The starting design is a helical minibinder of 82 residues, directed at the bacterial enzyme 6-carboxy-5,6,7,8-tetrahydropterin synthase. The structures described here are computed, as is every verdict on binding, and none comes from experiment.

The target sequence is: MPYELKIETAFAAAHNLLNYCGQCENLHGHNWKIEIYVQGSELDKSGMLIDFKILKDHTNTILDVLDHTYLNELPIFTDKSPSSELIAEYIFIELEKMLSELPVQVKKIVAWESEKAAASFFR

The starting binder sequence is: GEEEAKREAEESLEEALKAKSPDEFFYLGVLYIARFVKYISDEDMEEFLREVEEIAKDPEYRDDMDFLRKYAEKSMRKLRAQ

The predicted pose of the binder on its target:
Amino acid sequence: MPYELKIETAFAAAHNLLNYCGQCENLHGHNWKIEIYVQGSELDKSGMLIDFKILKDHTNTILDVLDHTYLNELPIFTDKSPSSELIAEYIFIELEKMLSELPVQVKKIVAWESEKAAASFFR
Amino acid sequence: GEEEAKREAEESLEEALKAKSPDEFFYLGVLYIARFVKYISDEDMEEFLREVEEIAKDPEYRDDMDFLRKYAEKSMRKLRAQ
Repeated sequence: MPYELKIETAFAAAHNLLNYCGQCENLHGHNWKIEIYVQGSELDKSGMLIDFKILKDHTNTILDVLDHTYLNELPIFTDKSPSSELIAEYIFIELEKMLSELPVQVKKIVAWESEKAAASFFR
Repeated sequence: GEEEAKREAEESLEEALKAKSPDEFFYLGVLYIARFVKYISDEDMEEFLREVEEIAKDPEYRDDMDFLRKYAEKSMRKLRAQ
């Protein structure tokens, strides 16, 4: 697919990981930087794969579910560790649903847990 | 039961208010909201948020306390929308 668009955004949430020493030792607020990559080969009449405003709006709708919450209490993470990997996967799957009627694919979601460490989800 | 959950919520608030540090208050506050939002009286929530405001006066903890306030407010909105 010859075209790729990237946007960056962020959210803040609290979480703790299950099975890390068998305790909730690392509960604290955390900021994730999120990179979204979408791709495709079919441009609209204005020469865009998708309008950046539309992509940002869909992304923000998804992130509003996560932002300023304790992730462990969310139904999507029941009995799961809300790791950067699972956060990336959740965003990917939800964005795929929102873009399903458009000729564009979600290529990759990257969730940065720090400036030097990130997890990605892609098909 | 519901009566036990309400008693546990009151005990959780008391524990949070006795926290030894703002970091401990943050930890206990997140758990307080997460576990008991359905059982927290309006009066107890106001008491909790007053302590959040008091700790927020220290710039070192302001971001954590802002998070805690927004989490509490978001949790209450979600509960009332059900």

The binder meets the target with its second and fourth helices. From the second, F26 and Y27 lie against the target's loop residue L27, with F26 also reaching H28, while V30, L31 and A34 gather around the target's Y70. From the fourth, F67 covers the target's strand residues A12, A13 and A14 together with H68. The binder's K70 also rests on H68, its Y71 lies over the target's T69 and Y70, and its K74 hydrogen-bonds to the backbone of the target's D64 and D67. Each design is compared with the current lead, which at the outset is this starting sequence.

The first design carries K70Q, and is predicted to bind about as well as the current lead. The binder's lysine lies along the target's H68, and glutamine offers a similarly flexible, polar side chain without the charge. The charge may therefore be dispensable, although the variant cannot be placed reliably enough to confirm this. The lead is unchanged.

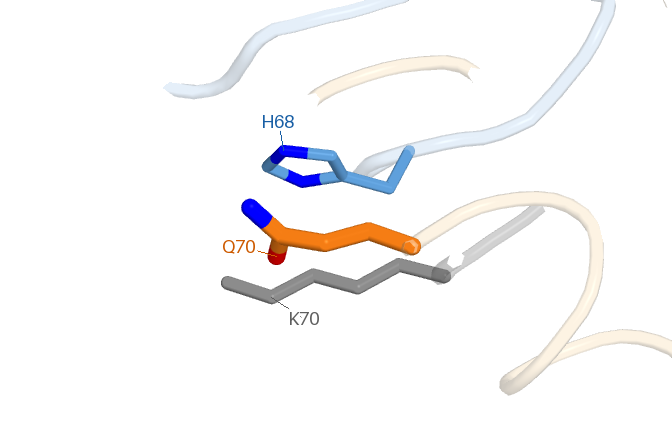
K70Q is shown beside the target's H68, with the old side chain in gray, the new one in orange and target residues in blue. Dashes in these pictures mark polar contacts in a single prediction; the text follows the consensus of the predictions, so the two can differ.

V30L lowers the predicted affinity. The binder's valine sits between the target's L27 and Y70, and leucine keeps the hydrophobic character while reaching further from the helix. The variant's position on the target is uncertain, but a plausible reading is that the space has no room for the extra length.

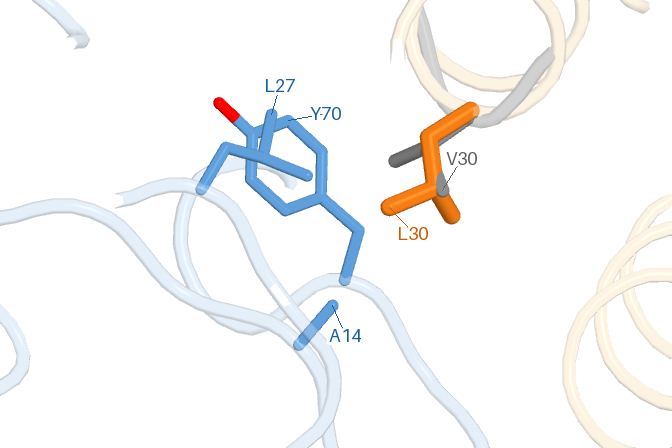
V30L is laid onto the earlier design's pose, with the target's A14, L27 and Y70.

With V30Y in place, binding is expected to be weaker than for the current lead. An aromatic ring could in principle stack with the target's Y70, but no dependable arrangement emerges. Tyrosine is far bulkier than valine, so crowding is again a reasonable inference.

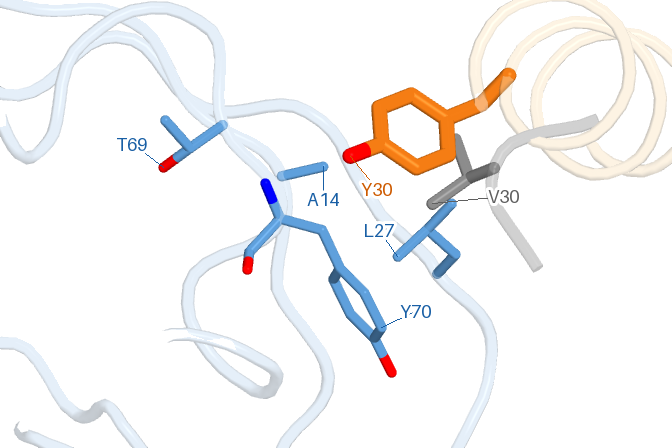
V30Y is shown with the target's A14, L27, T69 and Y70.

F67N is classed as affinity-reducing in the prediction. The binder's phenylalanine spreads over the target's A12, A13, A14 and H68, and the small methyl groups of alanine leave a surface that suits a broad nonpolar ring. Asparagine is shorter and polar, and presumably cannot cover it, though its contacts are unresolved.

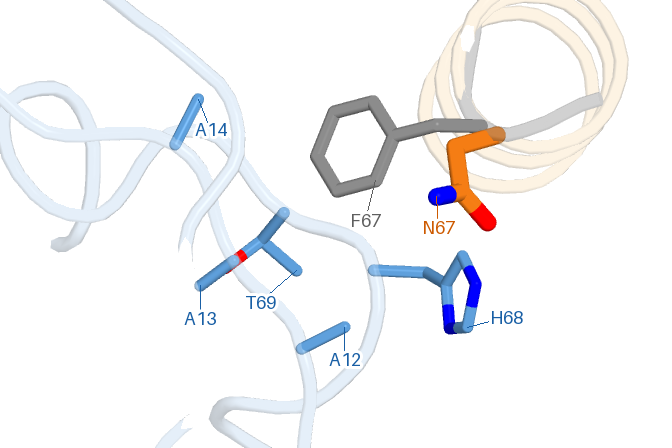
F67N is overlaid on the earlier design's pose, alongside the target's A12, A13, A14, H68 and T69.

The computed effect of K70F is to destabilize the complex. A rigid ring replaces the flexible lysine next to the target's H68, and the model offers no trustworthy placement for it. Since glutamine is tolerated, this position may prefer a pliable chain with a polar end.

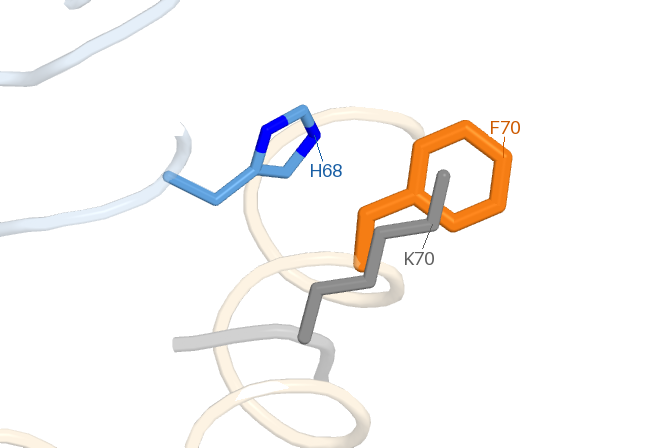
K70F is shown next to the target's H68.

Against the current lead, the F26R variant is predicted to be the weaker binder. The binder's phenylalanine touches the target's L27 and H28, whereas arginine brings a longer, positively charged side chain to that loop. Either length or charge could be responsible, and the structure is too uncertain to separate them.

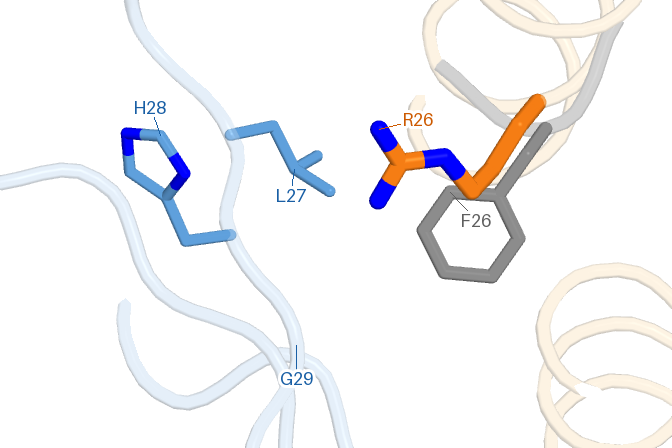
F26R is shown with the target's L27, H28 and G29.

V30H reduces the modelled affinity. Histidine puts a polar ring where valine nestles between the target's L27 and Y70, and the resulting complex is poorly defined. Aliphatic, aromatic and polar replacements have now all fared worse, and their common feature is that each is larger than valine.

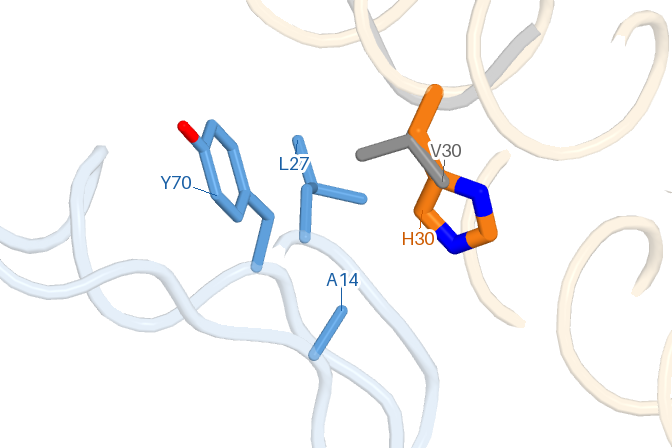
V30H is superimposed on the earlier design's pose, with the target's A14, L27 and Y70.

With F26H, predicted binding is about the same as for the current lead. The smaller ring only grazes the target's L27 and no longer reaches H28, while elsewhere the binder's Y71 gains a hydrogen bond to the target's E73. That so much contact can be given up without an evident penalty suggests that the phenylalanine contributes little, though the new bond may compensate. The mutation is not kept.

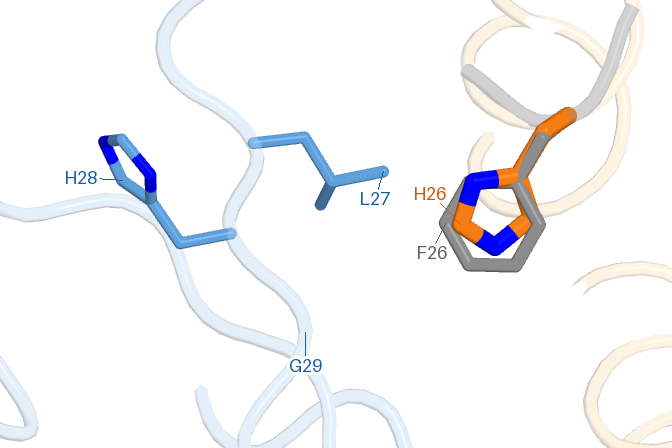
F26H is shown against the target's L27, H28 and G29.

Y27H is predicted to be affinity-enhancing. Both the old tyrosine and the new histidine lie against the target's L27, so the contacts at this position do not explain the gain. The more compact ring may simply fit the loop more comfortably. This design becomes the current lead, and Y27H is carried forward.

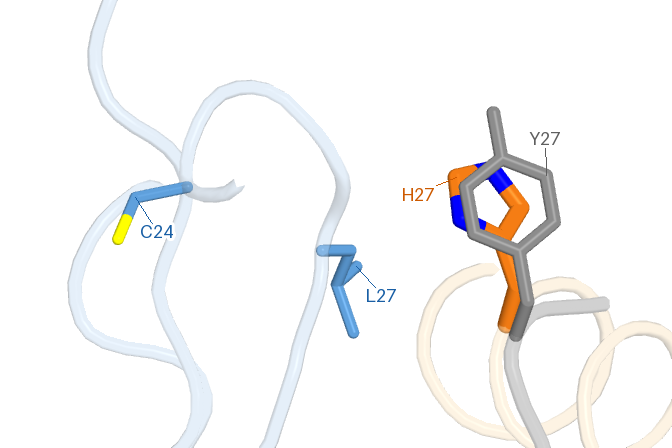
Y27H is shown with the target's C24 and L27.

K74H strongly destabilizes the modelled complex. The binder's lysine touches the target's T69 and donates hydrogen bonds to the backbone of the target's D64 and D67, where a helix ends and a loop begins. Exposed carbonyl oxygens at the end of a helix are natural partners for an ammonium group. Histidine is shorter and mostly uncharged, so it probably cannot take over that role, and no reliable binding geometry is found.

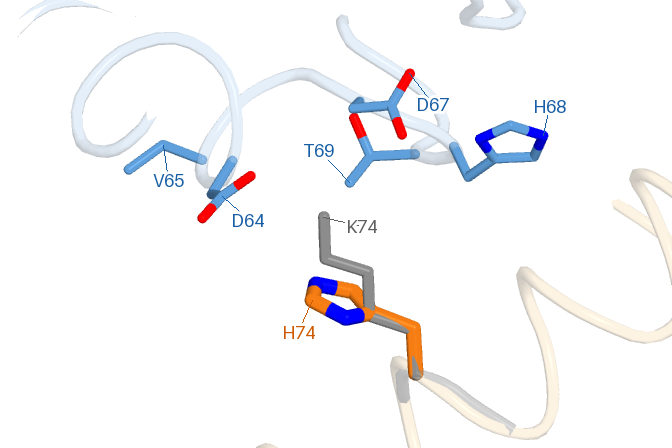
K74H is laid onto the earlier design's pose, with the target's D64, V65, D67, H68 and T69.

Compared with the current lead, the A34V variant is predicted to bind more weakly. In the lead, the binder's alanine lies close to the target's Y70 and E73. Valine adds bulk beside the backbone and is less favorable in a helix, and either could matter, since the variant's contacts cannot be established.

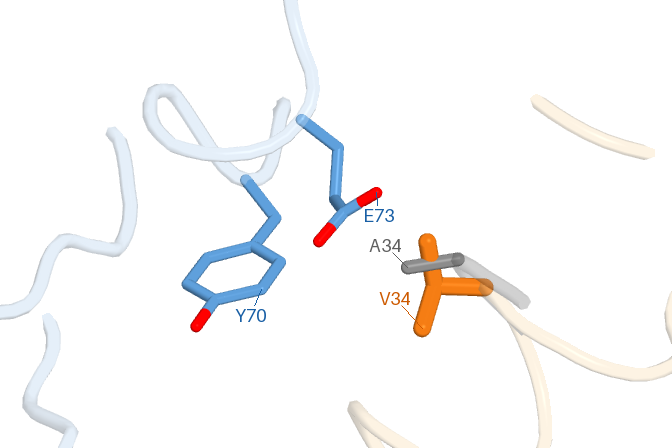
A34V is shown with the target's Y70 and E73.

K74A sharply lowers the predicted affinity. Alanine has no side-chain donor for the backbone of the target's D64 and D67, and the binder is left without a well-defined position. Because a small replacement fares as poorly as a ring, the likely cause is the loss of lysine's reach and charge, rather than a clash.

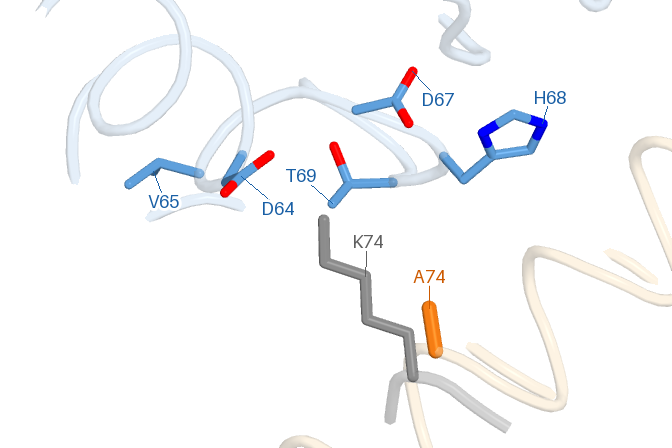
K74A is shown with the target's D64, V65, D67, H68 and T69.

With Y71M in place, binding is predicted to be much stronger than for the current lead. The binder's tyrosine lies over the target's T69 and Y70 and, in the lead, hydrogen-bonds to E73. Methionine gives up that bond and settles against the target's H68 and T69. Around it, the binder's V30 now reaches the target's A14 and its R35 forms a salt bridge with E73, while its K74 loses contact with T69. The slimmer, flexible side chain seems to let the helices seat better, with arginine taking over as the partner of the glutamate. The current lead becomes Y27H+Y71M.

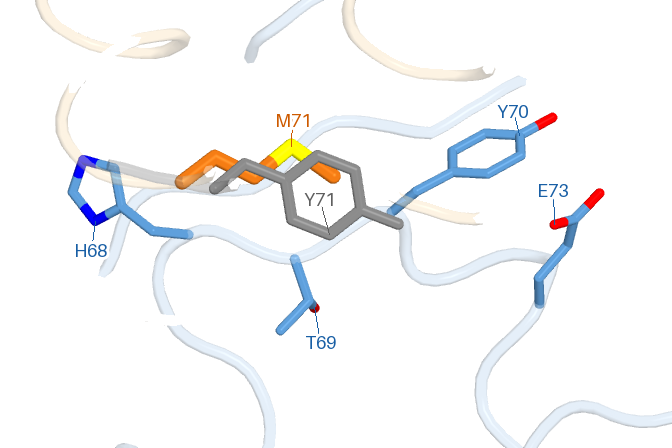
Y71M is shown with the target's H68, T69, Y70 and E73.

F67S is classed as severely affinity-reducing by the computation. Serine removes the ring that covers the target's A12 to A14 and H68, and the complex can no longer be modelled with certainty. As with asparagine, a small polar group appears unable to stand in for that broad hydrophobic contact.

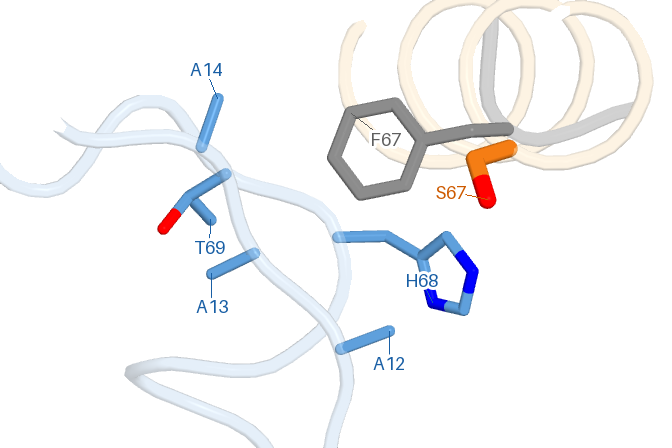
F67S is shown with the target's A12, A13, A14, H68 and T69.

F26Y is expected to destabilize the complex. Tyrosine keeps the contact with the target's L27 but loses the one with H28. It differs from phenylalanine only by a hydroxyl group, and taken with the arginine result this suggests that extra length is unwelcome beside the loop.

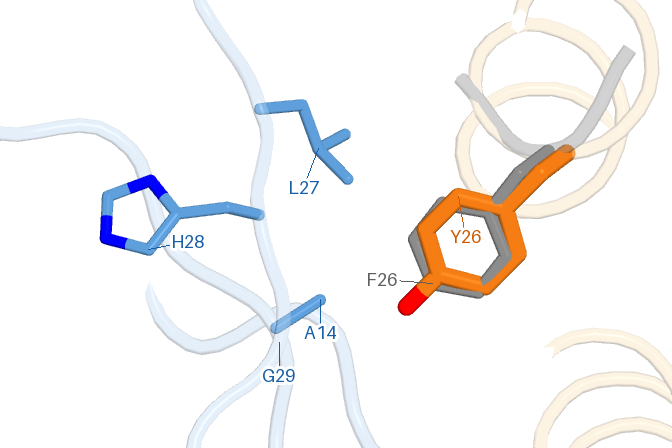
F26Y is shown with the target's A14, L27, H28 and G29.

Relative to the current lead, the F26S variant is expected to be the stronger binder. Serine only brushes the target's L27 and H28, yet new contacts appear nearby. The binder's H27 hydrogen-bonds to the backbone of the target's C24, the binder's D64 meets the target's H28, and the binder's F67 extends to the target's G29. Removing the ring apparently allows a closer approach to this loop. That would fit the whole series at position 26, in which longer side chains are worse, histidine is neutral and the smallest is favored. The current lead is now F26S+Y27H+Y71M.

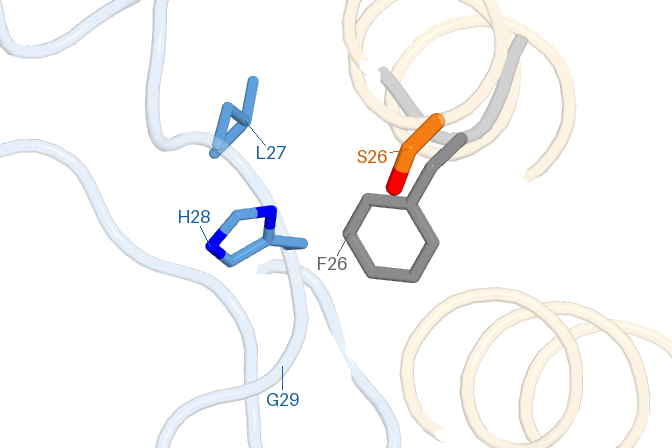
F26S is shown with the target's L27, H28 and G29.

F67L causes a large drop in predicted affinity. Leucine still touches the target's A12, A13, A14 and H68, but falls short of G29. The binder also loses the hydrogen bond from its H27 to the target's C24, along with the contacts of its L31 with the target's L27 and its D64 with the target's H28. Hydrophobicity alone is thus apparently insufficient, and the full, flat ring may be what positions the neighboring residues.

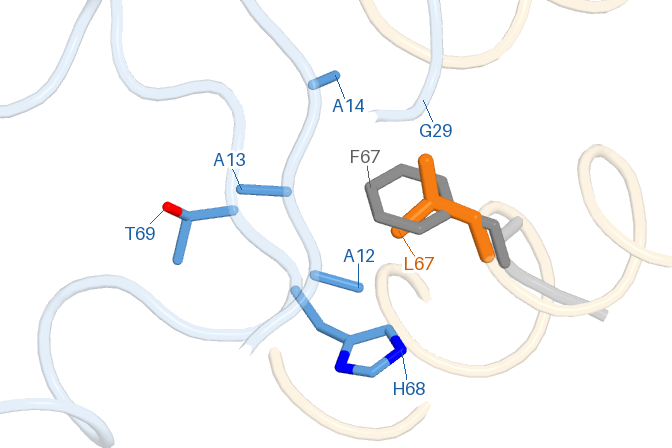
F67L is shown with the target's A12, A13, A14, G29, H68 and T69.

With K70A, modelled binding is weaker than for the current lead. Alanine still touches the target's H68, but the hydrogen bond between the binder's H27 and the target's C24 disappears. Alongside the glutamine and phenylalanine results, this suggests that a long, flexible, polar side chain helps to steady the interface. The lysine is retained.

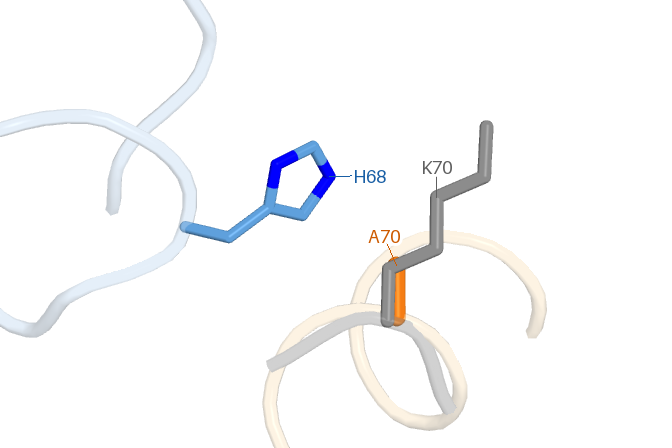
K70A is shown beside the target's H68.

The best design overall is F26S+Y27H+Y71M, which is predicted to bind far better than the starting design and has a confidently modelled interface.

Its sequence is: GEEEAKREAEESLEEALKAKSPDEFSHLGVLYIARFVKYISDEDMEEFLREVEEIAKDPEYRDDMDFLRKMAEKSMRKLRAQ

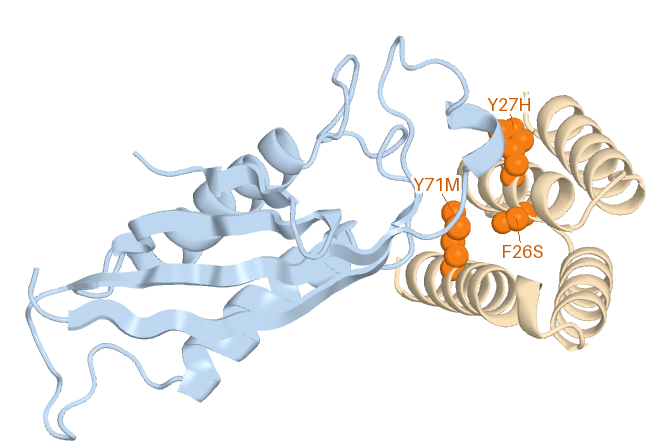
The whole final complex is shown with the target in pale blue, the binder in pale orange and the side chains that differ from the start as orange spheres.

The predictions favor a binder anchored by two residues of its fourth helix. Position 67 calls for phenylalanine, whose ring covers the target's A12 to A14, G29 and H68. Position 74 calls for lysine, which bonds to the backbone of the target's D64 and D67 and, in the best design, also forms a salt bridge with that D64. Between these anchors, flexible side chains are preferred, with methionine at 71 against the target's H68 and T69, and lysine or possibly glutamine at 70.

On the second helix, the predictions favor compact residues: serine at 26, histidine at 27 within bonding distance of the target's C24 backbone, and valine at 30 and alanine at 34 against the target's Y70. The binder's L31, its R35 paired with the target's E73, and its D64 hydrogen-bonded to the target's H28 complete the modelled interface, although none is tested by mutation. The changes to avoid are added bulk at binder positions 26, 30 and 34, a rigid ring or a very short side chain at 70, and above all the loss of the phenylalanine at 67 or the lysine at 74.